# Changes to an antibody against a winged helix-turn-helix regulator

The target is a winged helix-turn-helix transcriptional regulator from Campylobacterales.

Target sequence: MSEKLIRSCCEKGSVLDEVLASLPSYEQVNELAMILQALSDPTRLKIVLALQRYEMCVGEIANMLKASPSNTSHQLKILRMAKIVTYKKEAQMYFYRLASQKVKTLISDLIRMNNGK

Starting antibody Fv, with heavy and light chains each numbered sequentially: VH: QVQLVQSGAEVKKPGSSVKVSCKASGGDISDLALSWVRQAPGQGLEWMGGIDLIFGTKNYAQKFQGRVTITADESTSTAYMELSSLRSEDTAVYYCARMYLWHDDDDNITAMELSIWGQGTTVTVSS VL: QSALTQPASVSASPGQSITISCTGTSSNLGEDTDVSWYQQHPGKAPKLLIFDVNRRPSGVSHRFSGSKSGNTASLTISGLQAEDEADYYCSSYTPSSGLVFGTGTKVTVL

Computed backbone of the complex, before any changes:
Amino acid sequence: MSEKLIRSCCEKGSVLDEVLASLPSYEQVNELAMILQALSDPTRLKIVLALQRYEMCVGEIANMLKASPSNTSHQLKILRMAKIVTYKKEAQMYFYRLASQKVKTLISDLIRMNNGK
Amino acid sequence: QVQLVQSGAEVKKPGSSVKVSCKASGGDISDLALSWVRQAPGQGLEWMGGIDLIFGTKNYAQKFQGRVTITADESTSTAYMELSSLRSEDTAVYYCARMYLWHDDDDNITAMELSIWGQGTTVTVSS
Amino acid sequence: QSALTQPASVSASPGQSITISCTGTSSNLGEDTDVSWYQQHPGKAPKLLIFDVNRRPSGVSHRFSGSKSGNTASLTISGLQAEDEADYYCSSYTPSSGLVFGTGTKVTVL
């Protein structure tokens, strides 16, 4: 009867040491998690997909969502806090767009991943 | 559509000041933000500062801090840029432009673009 | 004040495509920094050509396109026409410097 090979996956010099050295900081991981949480909601994702192509005011976004202005502003606040959108004010209206090229690239990749299915 | 019309050309002596006006028509200046940009002969564009009448804020480029004053008169829909202690290197065309300021959740400015430009005002500083 | 670096001049024949580079540092043209482009004909005020890296204002020809990779933004003019002969400036915003313009590129149509 042959003895089974017994190995510890936590041996000295394992991949664990490399993983721990390469992980982003706790704060960086939390920032990534906030982005993912903000995008996981279907309503907020719909906003972000629309803003991929257009700058939109709060009223236009509310109409698209068939939602109240206050609910829409709440959703936009979540996206602003996650640094996904920025705003400008023109006259009495607030306009929104995606915050950066990184965000635009992320959204484009999500669209390609969904279409590639 | 907003149009920006600037005051006429000026000839100034070194050590004096110049005040260039920029009148908004087709819109209310209180609903706008405006920048001032200059261009010396044969040279590039140089941002001087701006006024955001929507948020009630002013920003000046560090190079011009202390020499430039940007103001507005909402009753006449006119913005002004005053540059003091003029030198010969201040000879340039001075433009006003409508600016869009993009903000993050903390109201920090993250981007700026200049959409509509005035025709420019030539200021010549010579002795 | 740090300027964004552009080539001094670019020339090509009608119908060709050209690309104008705009290079900065991580501090004034970083990965998340927005870029605008302005066209200026001689004796005229600048005109906004591209904003938000790659968007065109209403009335700007689809022949103009923008992109950015790393610390370099690019303006491409396809199907070059005589009226495209002008100076072109990129710009970016930073909290420390405000709006910074590139050194400018003269486009000549041969």

All structures and binding effects here are computed predictions, not laboratory measurements.

## Heavy D104M

Q: What does heavy D104M, in CDR-H3, do to the starting design?

A: Predicted affinity decreases. The aspartate only grazes target T86 and Y87, whereas methionine rests against K83 and T86. Heavy D106 gains hydrogen bonds to target Y87, but heavy D105 loses its salt bridge to target K77, and heavy W102 loses contact with target Y96. These losses may outweigh the gains.

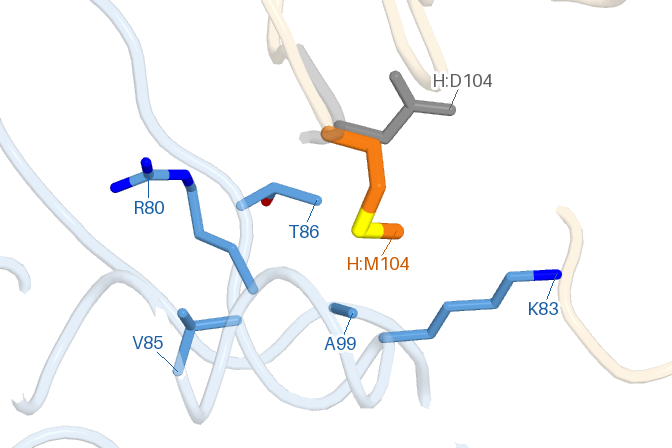
Heavy D104M near target K83 and T86, with the old side chain gray, the new one orange and target residues blue. These views use one predicted model apiece and draw its polar contacts as dashes; the text follows the consensus of the predictions, so the two can differ.

## Heavy Y100F

Q: Does removing a CDR-H3 hydroxyl with heavy Y100F matter?

A: Predicted affinity stays about the same. Phenylalanine still lies against target K88 and E90 but cannot hydrogen-bond to E90, suggesting that this bond contributes little.

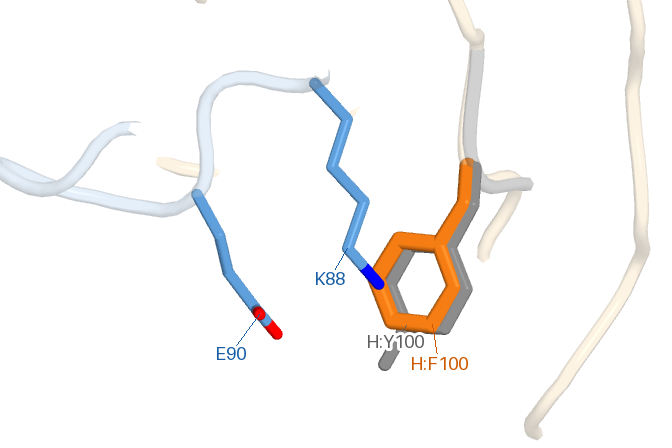
Heavy Y100F beside target K88 and E90.

## Heavy D105Y and light D32T

Q: How does the design fare with heavy D105Y in CDR-H3 and light D32T in CDR-L1?

A: The pair is expected to hurt. Tyrosine keeps contact with target helix residues K77, R80 and M81 but gives up the salt bridges to K77 and R80. Threonine loses the contact with target S100 and the salt bridge to K102. Lost charge pairing is a likely cause, though neither change is tested alone.

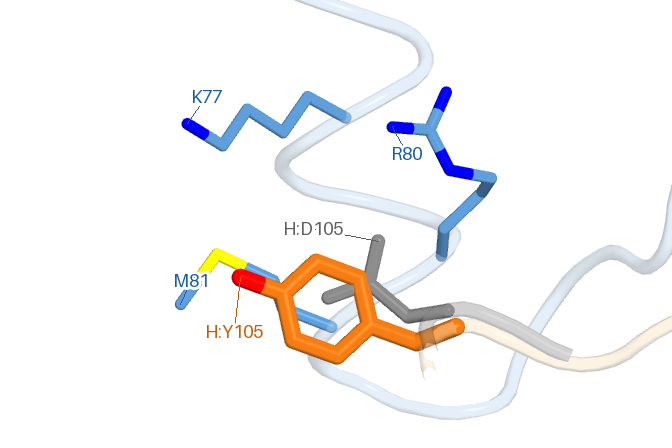
Heavy D105Y with target K77, R80 and M81.

## Heavy L101P

Q: What happens when heavy L101P puts a proline in CDR-H3?

A: Predicted affinity is lower. Both residues merely brush target Y87 and K88, and light D32 even gains a hydrogen bond to target S100, so the contacts do not explain the drop. Proline may restrict the loop's backbone unfavorably.

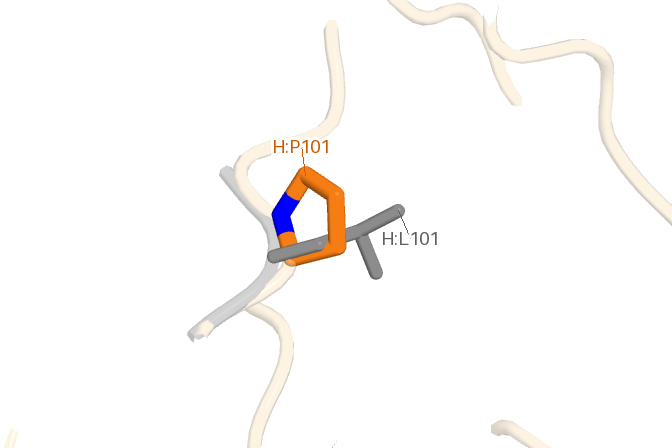
Heavy L101P, with no target residue near enough to draw.

## Heavy T110I

Q: What comes of a more hydrophobic CDR-H3 residue, heavy T110I?

A: Little difference in affinity is predicted. Threonine skims target T86, and isoleucine skims T86 and A99. Heavy H103 gains a backbone hydrogen bond with target T86, while light R55 loses contact with target Y54.

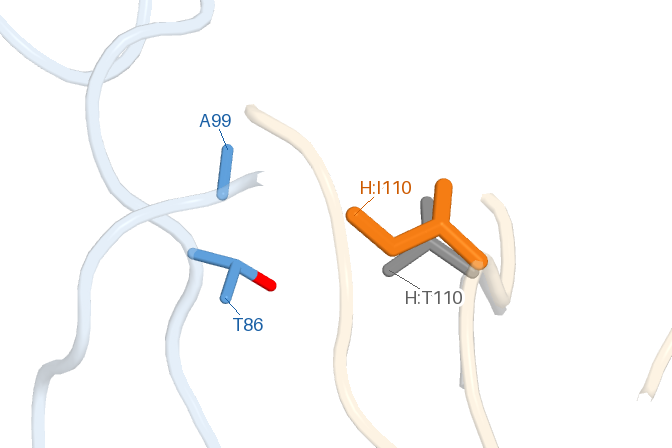
Heavy T110I near target T86 and A99.

## Heavy D104S

Q: How does a small, neutral replacement, heavy D104S, compare?

A: It is expected to hurt. Serine keeps only a faint contact with target T86. Heavy D105 loses its salt bridge to target K77, and light R55 comes off target Y54. Since methionine costs the same salt bridge, heavy D104 may help position its neighbor.

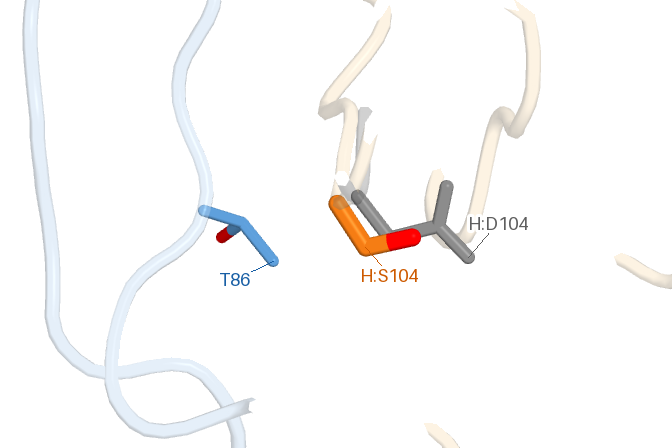
Heavy D104S beside target T86.

## Heavy H103S and light D52Y

Q: What follows from combining heavy H103S in CDR-H3 with light D52Y in CDR-L2?

A: Predicted affinity decreases sharply, and the antibody can no longer be placed reliably on the target. In the running best, heavy H103 leans on target Y87, and their backbones hydrogen-bond. Light D52 forms salt bridges with target R97 and K104. Losing the ring, the charge or both could be responsible.

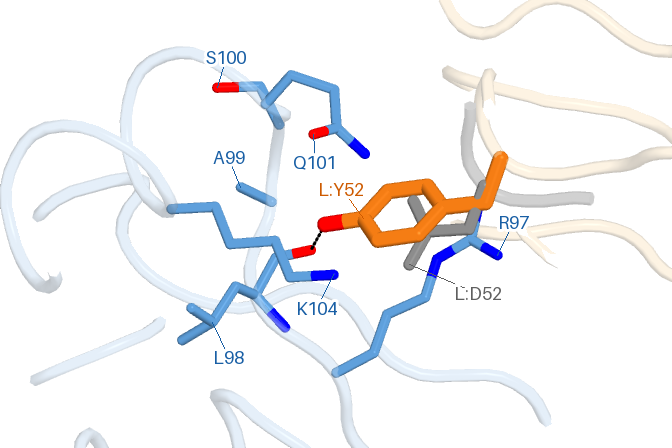
Light D52Y among target residues including R97, Q101 and K104.

## Heavy H103Y and heavy A111S

Q: What do heavy H103Y and heavy A111S do together in CDR-H3?

A: Predicted affinity increases, and this design replaces the starting one as the running best. Like histidine, tyrosine sits against target Y87 and keeps the backbone hydrogen bond. Serine adds a hydrogen bond to target R97, which alanine hardly reaches. The new bond or the larger ring may help, but their effects cannot be separated.

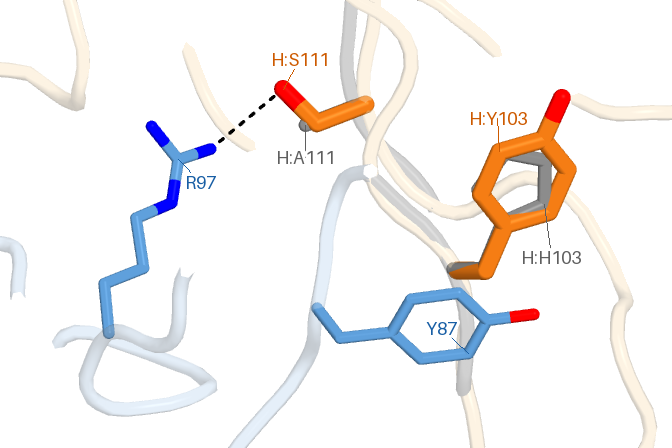
Heavy H103Y and heavy A111S with target Y87 and R97.

## Heavy Y103E

Q: What if heavy Y103E swaps that new ring for an acid?

A: Predicted affinity is far lower. The modelled complex is too uncertain to show whether tyrosine's contacts with target Y87 survive. Glutamate might disturb the loop by repelling the adjacent aspartates, heavy D104 to D107.

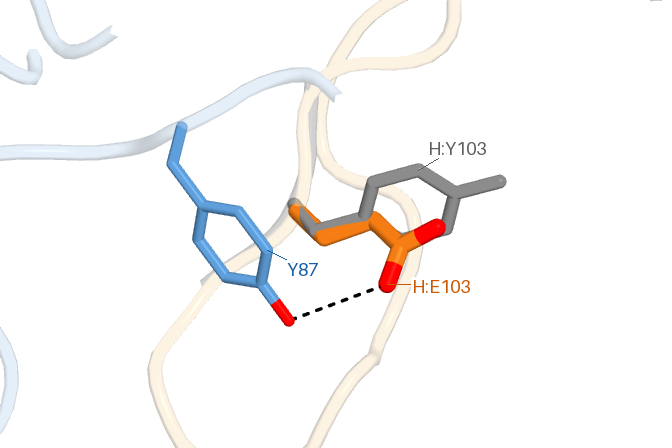
Heavy Y103E with target Y87.

## Heavy Y103K

Q: And the opposite charge, heavy Y103K?

A: Predicted affinity holds roughly level, so tyrosine stays. Lysine preserves both the packing against target Y87 and the backbone hydrogen bond. A ring therefore seems unnecessary here, perhaps because lysine's long carbon chain can stand in for it.

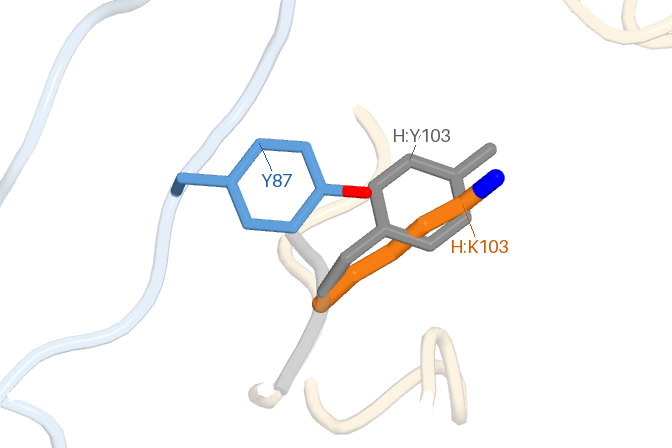
Heavy Y103K beside target Y87.

## Heavy L101I

Q: Does moving a side-chain branch with heavy L101I make a difference?

A: It is expected neither to help nor to hurt much. Isoleucine, like leucine, only grazes target Y87 and K88. This fits the idea that proline's cost here comes from the backbone.

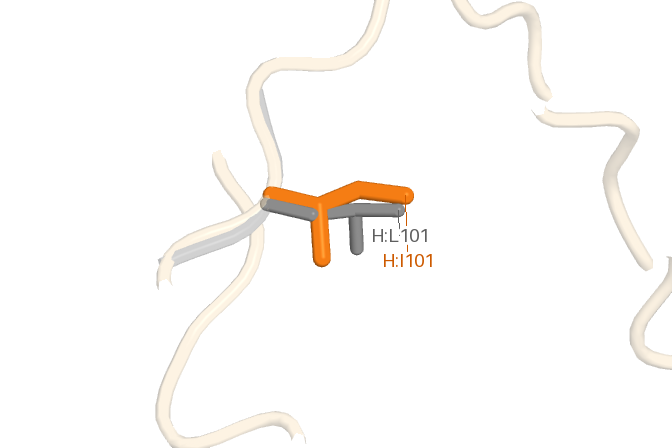
Heavy L101I, with no target residue within drawing range.

## Heavy W102E and light R55D

Q: What is the effect of heavy W102E in CDR-H3 with light R55D in CDR-L2?

A: These changes are expected to hurt greatly, and no dependable bound arrangement emerges. In the running best, heavy W102 nestles against target E55 and strand residues T86, Y87, K88, Y96 and R97. Light R55 hydrogen-bonds to the backbone of target Q52, though it sits near the like-charged K104. Glutamate cannot supply tryptophan's broad surface, a plausible cause, but the light-chain change may also contribute.

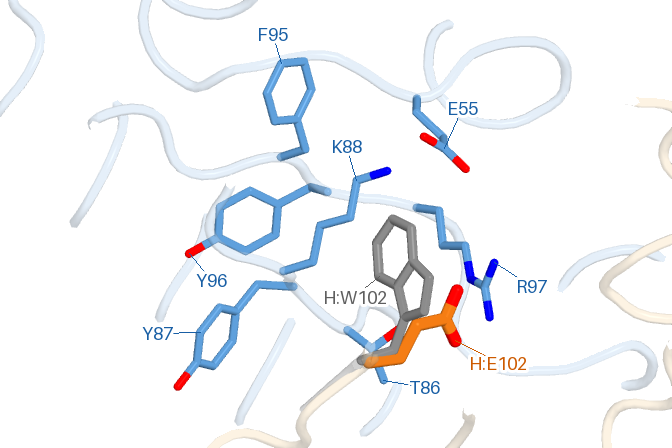
Heavy W102E laid onto the earlier design's pose, among target residues including E55, K88, F95 and R97.

## Heavy Y103H and heavy D105L

Q: What happens when heavy Y103H restores histidine alongside heavy D105L?

A: Predicted affinity decreases steeply, leaving the antibody's placement uncertain. Histidine makes the same contacts with target Y87 as tyrosine in earlier designs, whereas leucine cannot form aspartate's salt bridges to target K77 and R80. That points toward heavy D105L, without isolating it.

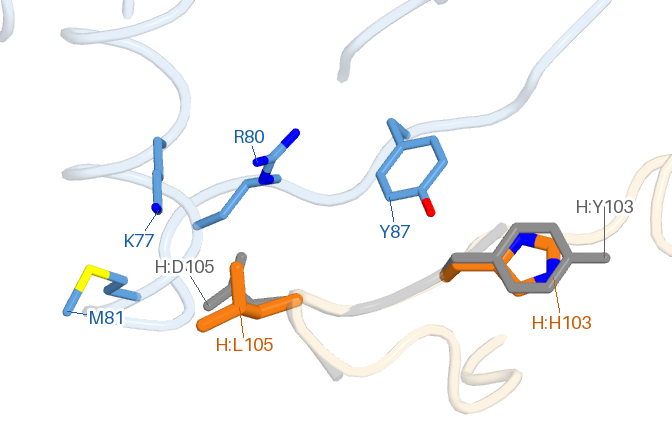
Heavy D105L and heavy Y103H with target K77, R80, M81 and Y87.

## Heavy Y100H

Q: How does a smaller, polar ring fare in heavy Y100H?

A: Predicted affinity is higher, and the change joins the running best. Tyrosine touches target K88 and E90 and hydrogen-bonds to E90. Histidine leaves E90, stays against K88 and hydrogen-bonds to it instead. Since phenylalanine loses the E90 bond at little cost, the gain plausibly comes from a ring nitrogen accepting a bond from the lysine.

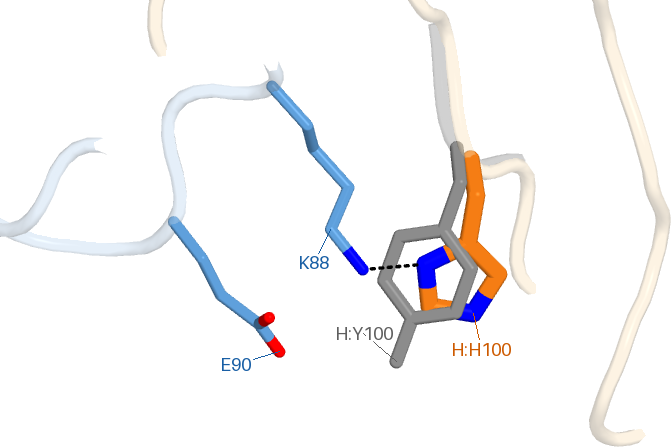
Heavy Y100H beside target K88 and E90.

## Light F51Y

Q: What does adding a hydroxyl in the framework, light F51Y, do?

A: Predicted affinity is essentially unchanged, and phenylalanine stays. Either ring makes only glancing contact with target E55 and R97. Light R55 loses its contact with target Y54, with no evident cost.

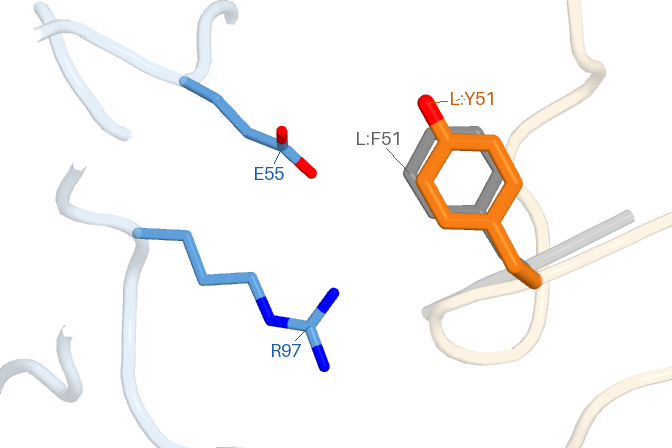
Light F51Y near target E55 and R97.

## The resulting design

The best design carries heavy Y100H, H103Y and A111S. Its predicted affinity is far higher than the starting design's, and its interface is modelled with moderate confidence.

Final sequence: VH: QVQLVQSGAEVKKPGSSVKVSCKASGGDISDLALSWVRQAPGQGLEWMGGIDLIFGTKNYAQKFQGRVTITADESTSTAYMELSSLRSEDTAVYYCARMHLWYDDDDNITSMELSIWGQGTTVTVSS VL: QSALTQPASVSASPGQSITISCTGTSSNLGEDTDVSWYQQHPGKAPKLLIFDVNRRPSGVSHRFSGSKSGNTASLTISGLQAEDEADYYCSSYTPSSGLVFGTGTKVTVL

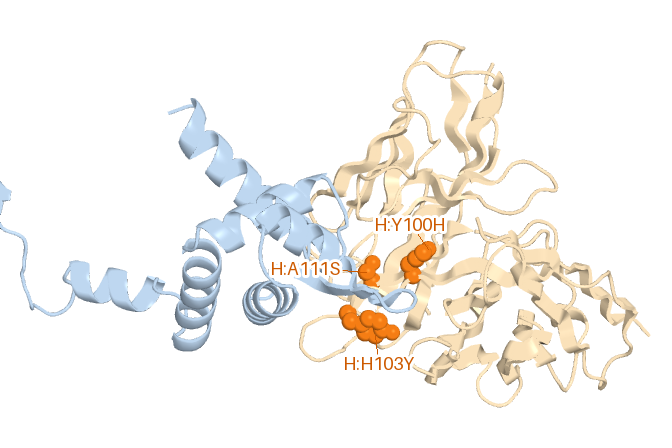
The whole final complex, with the target pale blue, the antibody pale orange and the changed side chains as orange spheres.

## What this target wants

The predictions favor a CDR-H3 that lies along the target's strands, with the large aromatic heavy W102 at its center. Heavy position 103 needs to pack against target Y87 while keeping the backbone hydrogen bond, as tyrosine, lysine and histidine all do. Histidine is preferred at heavy position 100, facing target K88. Serine at heavy position 111 offers target R97 a hydrogen bond, though its benefit appears only together with heavy H103Y.

Around this center, the predictions favor acids opposite the target's basic residues: heavy D105 for target K77 and R80, light D32 for target K102, and light D52 for target R97 and K104. Support for these acids and for heavy W102 comes from contacts and paired changes. Light D34 and heavy E113 also pair with target R97, and heavy R98 with target E90, but these positions are untested.

The predictions argue against removing those salt bridges or the tryptophan, and against glutamate at heavy position 103. They also disfavor proline at heavy position 101 and methionine or serine at heavy position 104, where the original residues scarcely meet the target but may shape the loop.